# Reading side-chain changes in a minibinder against TonB

The target is the energy transducer TonB from Christiangramia.

Target sequence: MKFISFLSLLFLFSHPIQSQNSEIVAWDEVEKTPVFVGCSESGNISTCSKKAFIDFVINQFNQELISESESAYTLNFRIIIGTDGKLRWSSVKGNNDEIELEGRRILSILPAYSPGLVNDQPVNVMVSYRIELEKQNEISNVRSVDIPPIPRDCENNDDKRTCLAENISRYVNRSFNTDILRSKKKGNSIFRTTVNFVISEQGKIVDITADGENEVFNQEAIRVVSTIPSMRPAILNDKPVAVSYSLPVVVGISNI

Starting minibinder: MKLYFRANEKSPEIYVKDVKNEIEALQFLLQTATPIFSKEKDGITIFYVKYEDGSTYIFSLVED

Folding the sequences together gives this model.
Amino acid sequence: MKFISFLSLLFLFSHPIQSQNSEIVAWDEVEKTPVFVGCSESGNISTCSKKAFIDFVINQFNQELISESESAYTLNFRIIIGTDGKLRWSSVKGNNDEIELEGRRILSILPAYSPGLVNDQPVNVMVSYRIELEKQNEISNVRSVDIPPIPRDCENNDDKRTCLAENISRYVNRSFNTDILRSKKKGNSIFRTTVNFVISEQGKIVDITADGENEVFNQEAIRVVSTIPSMRPAILNDKPVAVSYSLPVVVGISNI
Amino acid sequence: MKLYFRANEKSPEIYVKDVKNEIEALQFLLQTATPIFSKEKDGITIFYVKYEDGSTYIFSLVED
């Protein structure tokens, strides 16, 4: 049995302790905020990074934990993003222990940030989120709804279904980071996956999976799809409905 | 506020120091490189500090 006492706590000063600044800066006060993956080219990095966290949580949340018979569930996160861009502290509050455990699981797979900076030095940054979750009740086929999901760029297009498919494909093509697929071995490589996802009753992309053989390629395809802007939801019988979508993704790389 | 330490859930609490608030408690605990998780129970904030050897140490933050 380990003996742990006040003297054991003082022992922390005699070990090689990382020389980390214990200063904590609020997100709204930090000179340069942490940057969520994919937000470095945004016109407003802070707004992009806050939204990206919320979207990540919504995308990852296990819908089986949400009862159809209850009001919306809430997750409250309080986190410190450390000087290495990883979480140093987290507090998760939700409706019940299962929701809180799921919130903690989602944090455990959170990508590292670029850390917040003051005078070009990384600092610990504190931020809070309140995220409301809703049950996705019915998942329809996109072909069987009265009105398909409508991206912003498709609002004035008479052929909504064709516009949707082209809009998603163009977005993925523009946003895909092919540099992660390059290798020093010369030659051509072709990467394939199918990304399956749901466009929710709120018009958000959720439940994203990819089934290709290359896991690096799958994760980039998932990342890109997760950044697709919200759209008007599909309509069936005058009600918003969730729809499933299947997107083939093929990328060819010429390693010179 | 008062910060207490326990080696585990069954150990008696040991007084560590006074702190003004949760932020000051976190500043103290962040001197370690170990990630911190917290929960509230019965109005008391409990910090869990997980070390590399798999040990989890417990700190309680209590109102005066």

Every structure and binding outcome described here comes from computational prediction, not from measurement.

## 1. Ile23Ala+Leu26Tyr

Problem: In the binder's helix, Ile23 rests against the target's Met126 and Leu26 against its Trp89. How does Ile23Ala+Leu26Tyr compare with the starting design?

Solution: It scores far below the start, and no reliable bound structure emerges. Alanine may leave a gap while tyrosine crowds Trp89, but their effects cannot be separated.

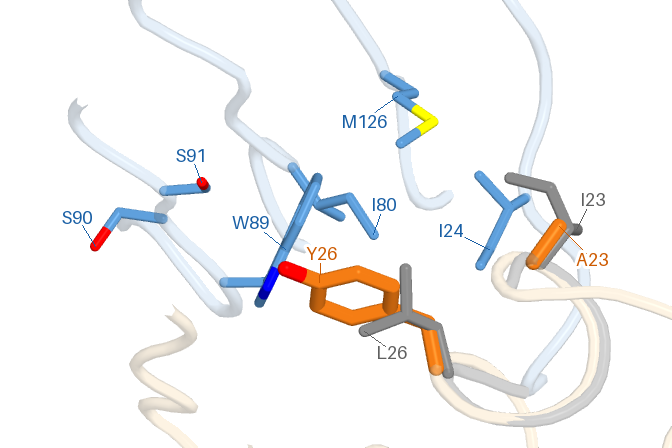
Ile23Ala+Leu26Tyr, overlaid on the earlier pose near target Trp89 and Met126, with old side chains gray, new ones orange and target residues blue. Throughout, dashed lines are the polar contacts of just the one model drawn; the text counts only contacts that most of the models share.

## 2. Leu30Tyr

Problem: The binder's helical Leu30 lies against target Ile24 and Arg88 and hydrogen-bonds to Arg88 through its backbone. What does Leu30Tyr do?

Solution: Computed binding goes down sharply, and the binder's placement becomes uncertain. A rigid ring with a polar tip probably fits poorly where a branched, nonpolar side chain sat.

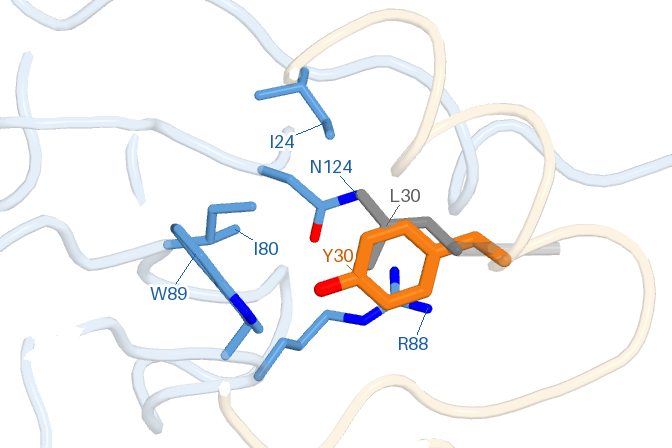
Leu30Tyr with target Ile24, Ile80 and Arg88.

## 3. Glu22Arg+Leu30Phe

Problem: Binder Glu22, also in the helix, forms a salt bridge with target Arg78, while Leu30 touches target Ile24 and Arg88. How does Glu22Arg+Leu30Phe fare?

Solution: The variant ranks far worse. Phe30 keeps leucine's contacts and also reaches target Ile80 and Trp89. However, Arg22, lying against Trp89, puts a positive charge beside Arg78, and the salt bridge from binder Glu40 to target Lys93 disappears. Repulsion is a plausible cause, though the bulkier ring may contribute.

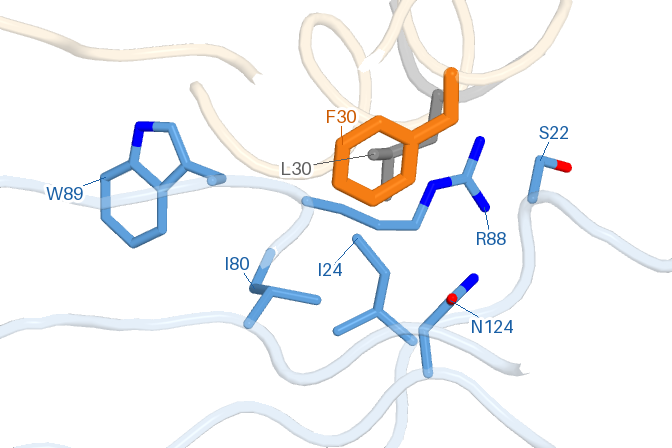
Leu30Phe with target Ile24, Ile80, Arg88 and Trp89.

## 4. Val16Ile+Glu22Asp

Problem: Val16, in the binder's second strand, has no lasting contact with the target, whereas Glu22 pairs with target Arg78. What follows from Val16Ile+Glu22Asp?

Solution: The pair is predicted to be harmful. Asp22 retains the salt bridge and Ile16 stays clear of the target, so the contacts offer no explanation. The shorter acid may pair less comfortably, or isoleucine may disturb the binder's own packing.

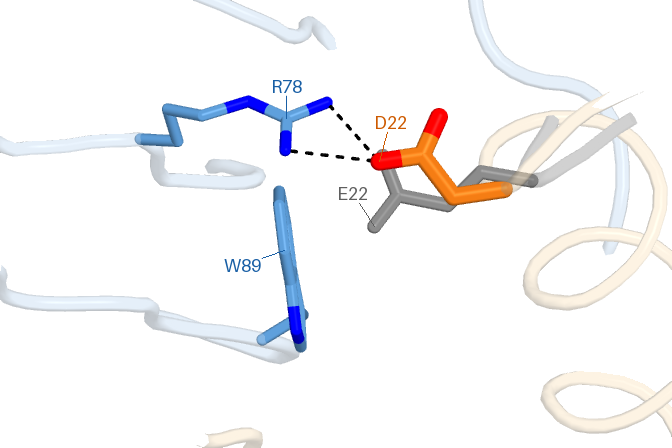
Glu22Asp with target Arg78 and Trp89.

## 5. Leu30Asn

Problem: Leu30Asn puts a polar amide of similar size where the binder's leucine meets target Ile24 and Arg88. How does it score?

Solution: Far below the running best, with no dependable docking arrangement. An amide presumably gives up water without finding good partners on this greasy patch. Together with the tyrosine result, this suggests that both shape and nonpolar character matter.

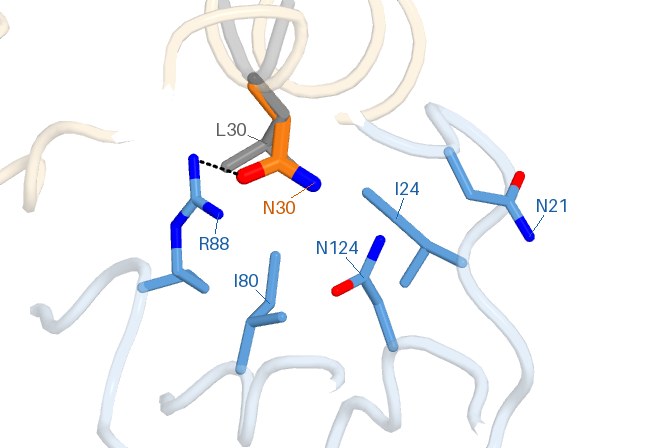
Leu30Asn with target Ile24, Ile80 and Arg88.

## 6. Phe5Met

Problem: Phe5, in the binder's first strand, leans on Ile4 near the target's N-terminus. What is the effect of Phe5Met?

Solution: The change is predicted to be neutral and is not carried forward. Met5 touches target Phe6 instead. One nonpolar contact replaces another, suggesting that this position does not need a ring.

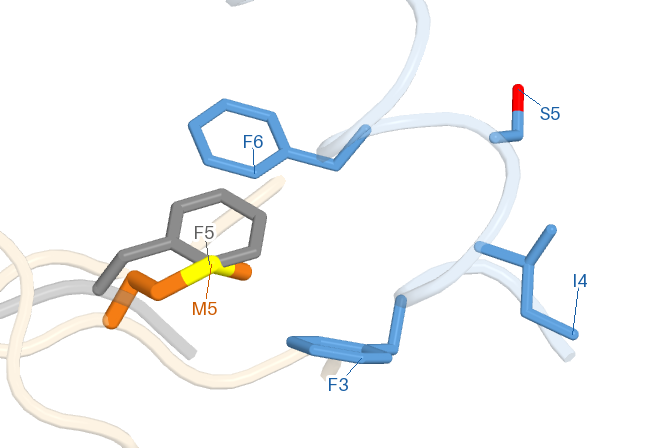
Phe5Met with target Ile4 and Phe6.

## 7. Glu22Tyr

Problem: Glu22Tyr places an uncharged ring where the binder's acid pairs with target Arg78. Which way does computed binding move?

Solution: It goes down steeply. Tyr22 settles against target Trp89 and the salt bridge is gone. Binder Lys39 also leaves the like charge of target Arg104, without rescuing the variant. Aromatic packing seems a poor substitute for the charge pair, consistent with aspartate's variant losing less than arginine's.

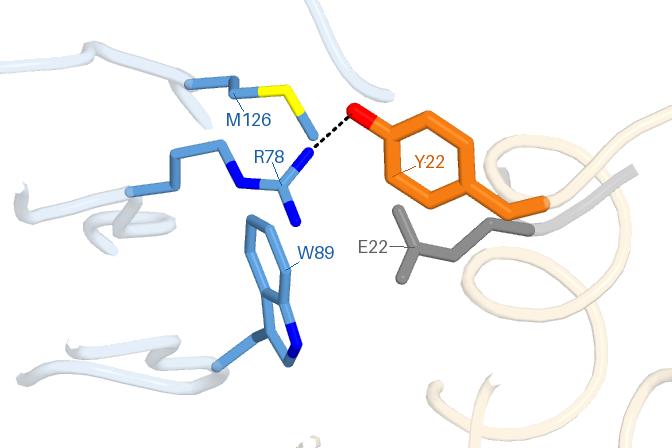
Glu22Tyr with target Arg78 and Trp89.

## 8. Phe37Asp

Problem: Phe37, in the binder's third strand, lies against target Arg104. How does Phe37Asp rank?

Solution: Much worse, even though Asp37 forms a salt bridge with Arg104. A broad ring against arginine may be worth more than a charge pair that competes with water. Aspartate also tends to be a poor strand former.

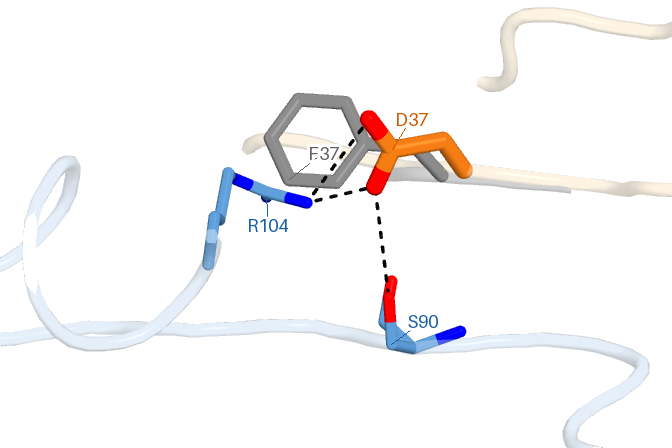
Phe37Asp with target Ser90 and Arg104.

## 9. Gln27Ser+Ile36Asn

Problem: The binder's helical Gln27 touches target Ile24. Its Ile36, in the third strand, makes backbone hydrogen bonds with target Arg88 and Ser90 and packs against Trp89. What does Gln27Ser+Ile36Asn do?

Solution: It is predicted to be strongly deleterious. Ser27 hydrogen-bonds to the backbone of target Ser22 and Asn36 preserves the strand pairing, but neither keeps its predecessor's packing. Those polar bonds apparently cannot make up for uncovering Ile24 and Trp89, though which change costs more is unknown.

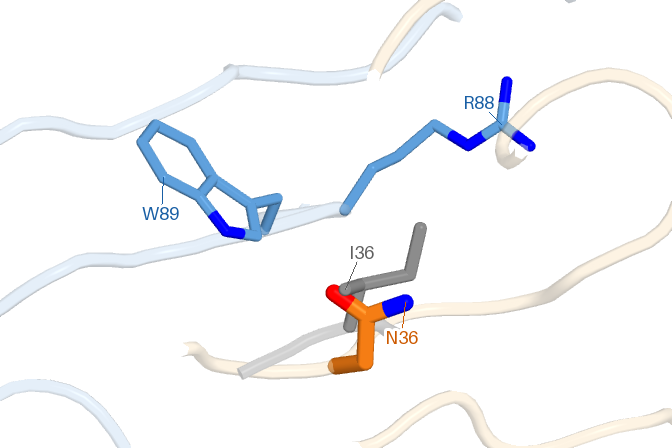
Ile36Asn with target Arg88 and Trp89.

## 10. Ile23Val+Lys39Leu

Problem: Binder Ile23 contacts target Met126, and Lys39, in the third strand, sits near the similarly charged target Arg104. How does Ile23Val+Lys39Leu fare?

Solution: It scores below the running best. Val23 only grazes target Ile24 and Met126, Leu39 hardly reaches Arg104, and binder Ile14 loses target Phe6. Looser packing may outweigh any relief from removing the like charge.

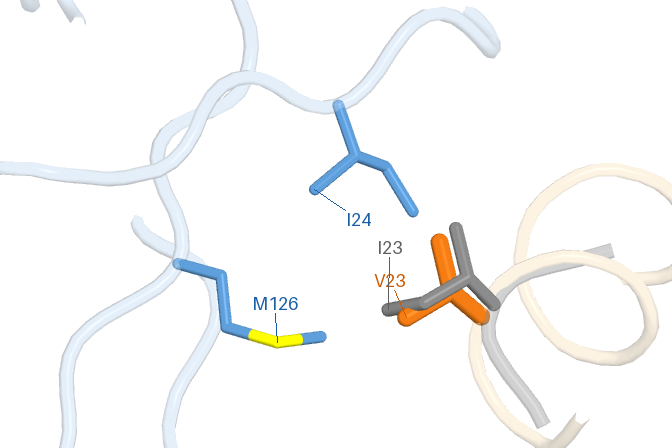
Ile23Val with target Ile24 and Met126.

## 11. Leu30Met+Ser38Ile

Problem: Binder Leu30 sits against target Ile24 and Arg88. Ser38, in the third strand, hydrogen-bonds to target Trp89 and pairs its backbone with Ser90. What happens with Leu30Met+Ser38Ile?

Solution: Computed binding falls a long way, leaving no trustworthy model of the complex. Isoleucine lacks serine's hydroxyl and may crowd the paired strands, while methionine may not reproduce leucine's fit. Either could be responsible.

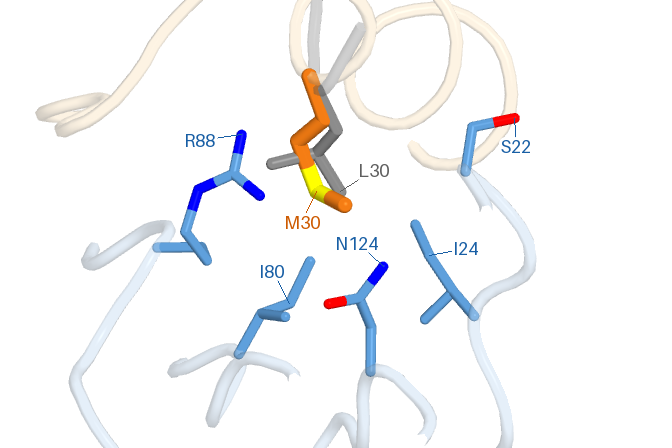
Leu30Met, overlaid on the earlier pose, with target Ile24, Ile80 and Arg88.

## 12. Glu40Gly

Problem: Glu40, farther along the binder's third strand, both lies against target Lys93 and forms a salt bridge with it. How does Glu40Gly compare?

Solution: The variant ranks far worse. Gly40 makes no persistent target contact, and a new one between binder Thr32 and target Leu12 does not compensate. The likely costs are the missing charge pair and a floppier strand.

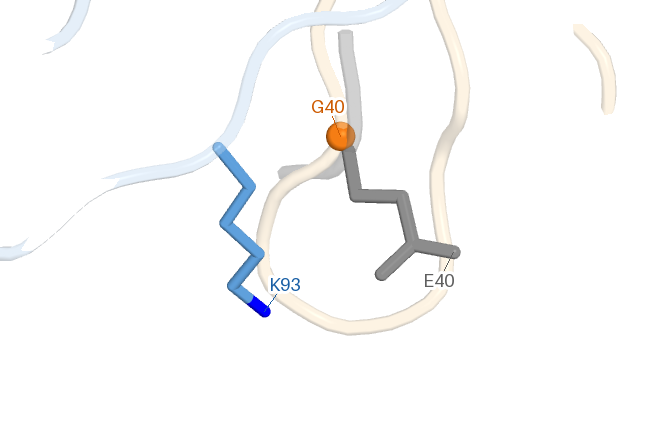
Glu40Gly with target Lys93.

## 13. Leu26Ala+Phe37Tyr

Problem: Binder Leu26 touches target Trp89, and binder Phe37 touches target Arg104. What comes of Leu26Ala+Phe37Tyr?

Solution: The combination is predicted to be harmful. Both new residues keep those partners, but the binder shifts. Its Thr34 and Pro35 engage target Arg88 and its Ser38 hydrogen-bonds to target Ser91, while its Ile14 and Leu30 lose target Phe6 and Ile24, respectively. Alanine may leave space that encourages the shift, although tyrosine's role is unresolved.

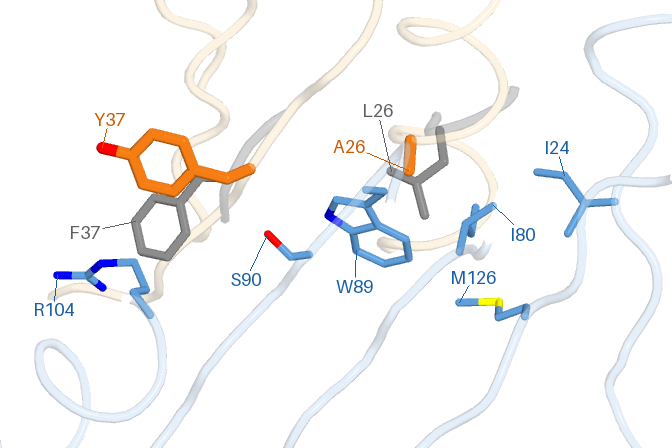
Leu26Ala+Phe37Tyr with target Ile24, Trp89 and Arg104.

## 14. Ser38Gly+Lys39Gln

Problem: Binder Ser38 hydrogen-bonds with target Trp89 and Ser90, and binder Lys39 lies near target Arg104. How does Ser38Gly+Lys39Gln score?

Solution: It falls far below the running best and cannot be placed reliably on the target. Glycine removes the hydroxyl and probably loosens the strand. Both variants replacing Ser38 lose a clear binding arrangement, which implicates serine, but each includes a second change.

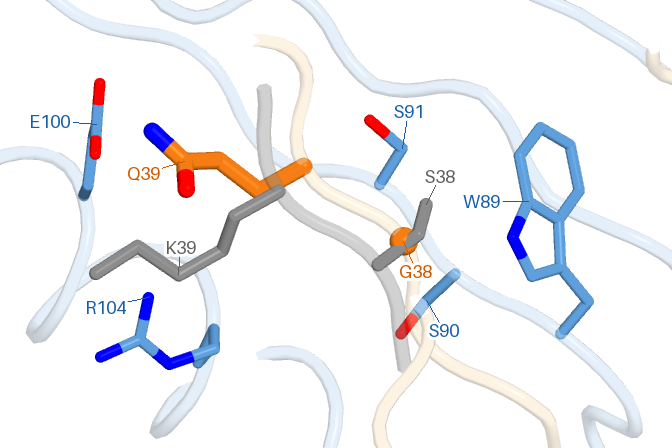
Ser38Gly+Lys39Gln, overlaid on the earlier pose, with target Trp89, Ser90 and Arg104.

## 15. Thr34Val+Tyr57Val

Problem: Thr34, at the start of the binder's third strand, just brushes target Arg88. Tyr57, in the fifth strand, rests on target Ile4. What does Thr34Val+Tyr57Val do?

Solution: Computed binding goes up, and this variant becomes the running best. The binder repositions, with Val34 hydrogen-bonding to Arg88 through its backbone. Val57 has no stable target contact, and binder Ile14 leaves target Phe6. Valine may help seat the third strand, and the N-terminal contacts may be dispensable, but neither change can be credited alone.

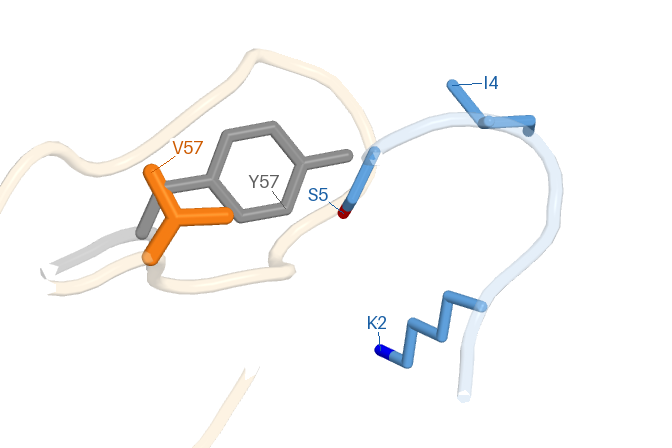
Tyr57Val with target Lys2, Ile4 and Ser5.

## 16. Phe5Tyr+Ser55Gln

Problem: In the new running best, binder Phe5 only skims target Leu9, and Ser55, in the fifth strand, has no lasting target contact. How does Phe5Tyr+Ser55Gln rank?

Solution: About level, so the changes are not kept. Tyr5 packs against target Leu12, and Gln55 lightly touches target His15. As with Phe5Met, rearranging contacts with the target's N-terminal stretch seems to matter little.

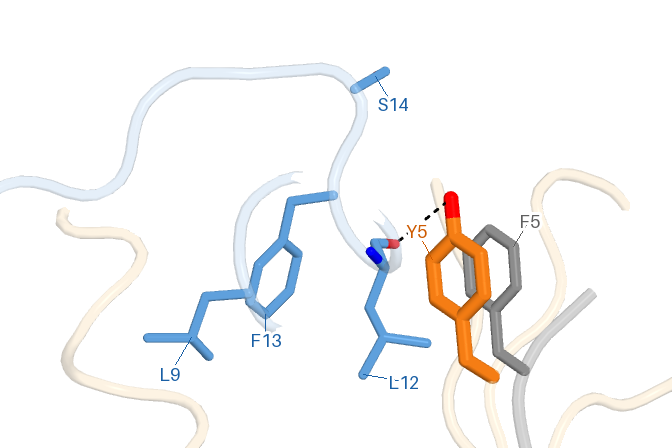
Phe5Tyr with target Leu9 and Leu12.

## 17. Ile23Arg+Leu26Phe

Problem: Binder Ile23 and Leu26 still meet target Met126 and Trp89, respectively. What is the effect of Ile23Arg+Leu26Phe?

Solution: The pair is predicted to be highly deleterious, and no convincing bound structure results. Arginine brings charge to a nonpolar contact, and phenylalanine may be too broad. Since smaller replacements also accompanied losses, these positions probably need a close fit.

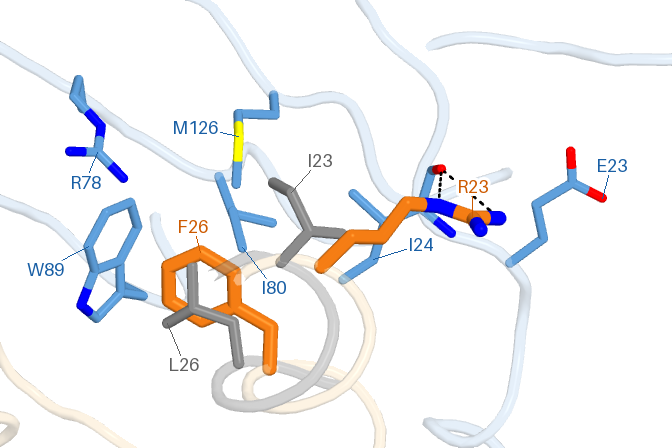
Ile23Arg+Leu26Phe with target Arg78, Trp89 and Met126.

## 18. Pro35Leu

Problem: Pro35, in the binder's third strand, makes only glancing contact with target Leu87 and Arg88. How does Pro35Leu fare?

Solution: It scores above the running best and is carried forward. Leu35 packs against both residues, the binder shifts, and its Glu40 regains packing with target Lys93. Leucine's longer nonpolar reach probably helps. Replacing proline also supplies a backbone NH and may let the strand adopt a more regular shape.

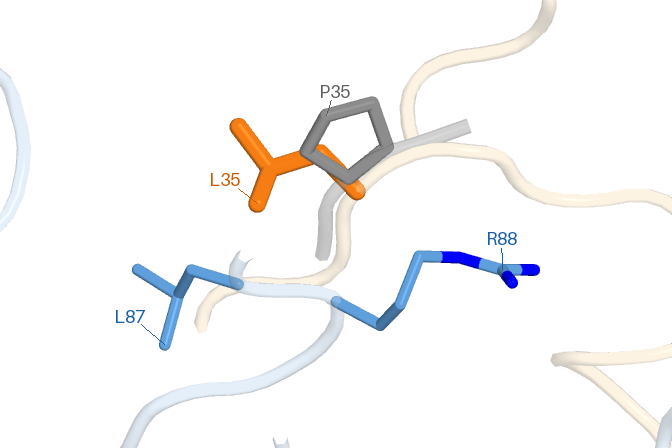
Pro35Leu with target Leu87 and Arg88.

## The final design and what TonB favors

The best design overall carries Thr34Val+Pro35Leu+Tyr57Val. It ranks far better than the start, with a confidently predicted interface.

Final sequence: MKLYFRANEKSPEIYVKDVKNEIEALQFLLQTAVLIFSKEKDGITIFYVKYEDGSTVIFSLVED

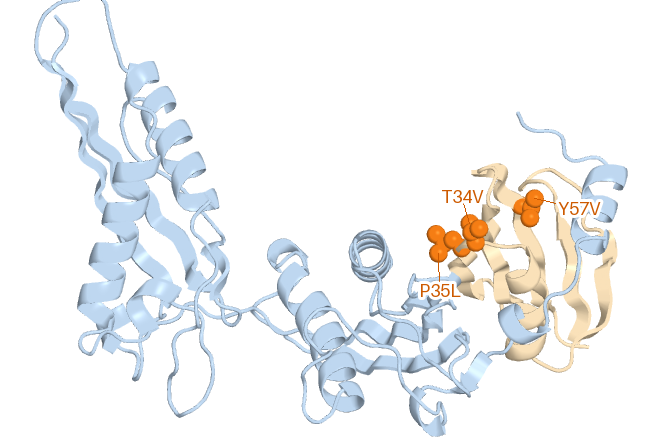
The whole final complex, with the target pale blue, the binder pale orange and side chains that differ from the start as orange spheres.

The predictions favor a binder strand paired with the target's backbone at Arg88 and Ser90. Along that strand, they favor leucine at 35 against target Leu87 and Arg88, isoleucine at 36 against target Trp89, and phenylalanine at 37 against target Arg104. Serine at 38 offers a small hydrogen-bonding partner for Trp89, and glutamate at 40 pairs with target Lys93. Valine at 34 suits the strand, although its benefit appears only together with Tyr57Val.

On the binder's helix, the predictions favor Glu22 opposite target Arg78 and closely fitting aliphatic side chains: Ile23 on target Met126, Leu26 on target Trp89, and Leu30 on target Ile80 and Arg88. Binder Gln27 covers target Ile24. The evidence is clearest for positions 22, 30, 35, 37 and 40, each of which is changed alone. Binder positions 5, 55 and 57, near the target's N-terminal stretch, appear more tolerant.

The predictions argue against rings or polar groups at the helix's aliphatic positions, shrinking those side chains, removing the acids at 22 and 40, and putting proline or glycine in the pairing strand. A new salt bridge or hydrogen bond is not expected to help when it costs well-fitted packing.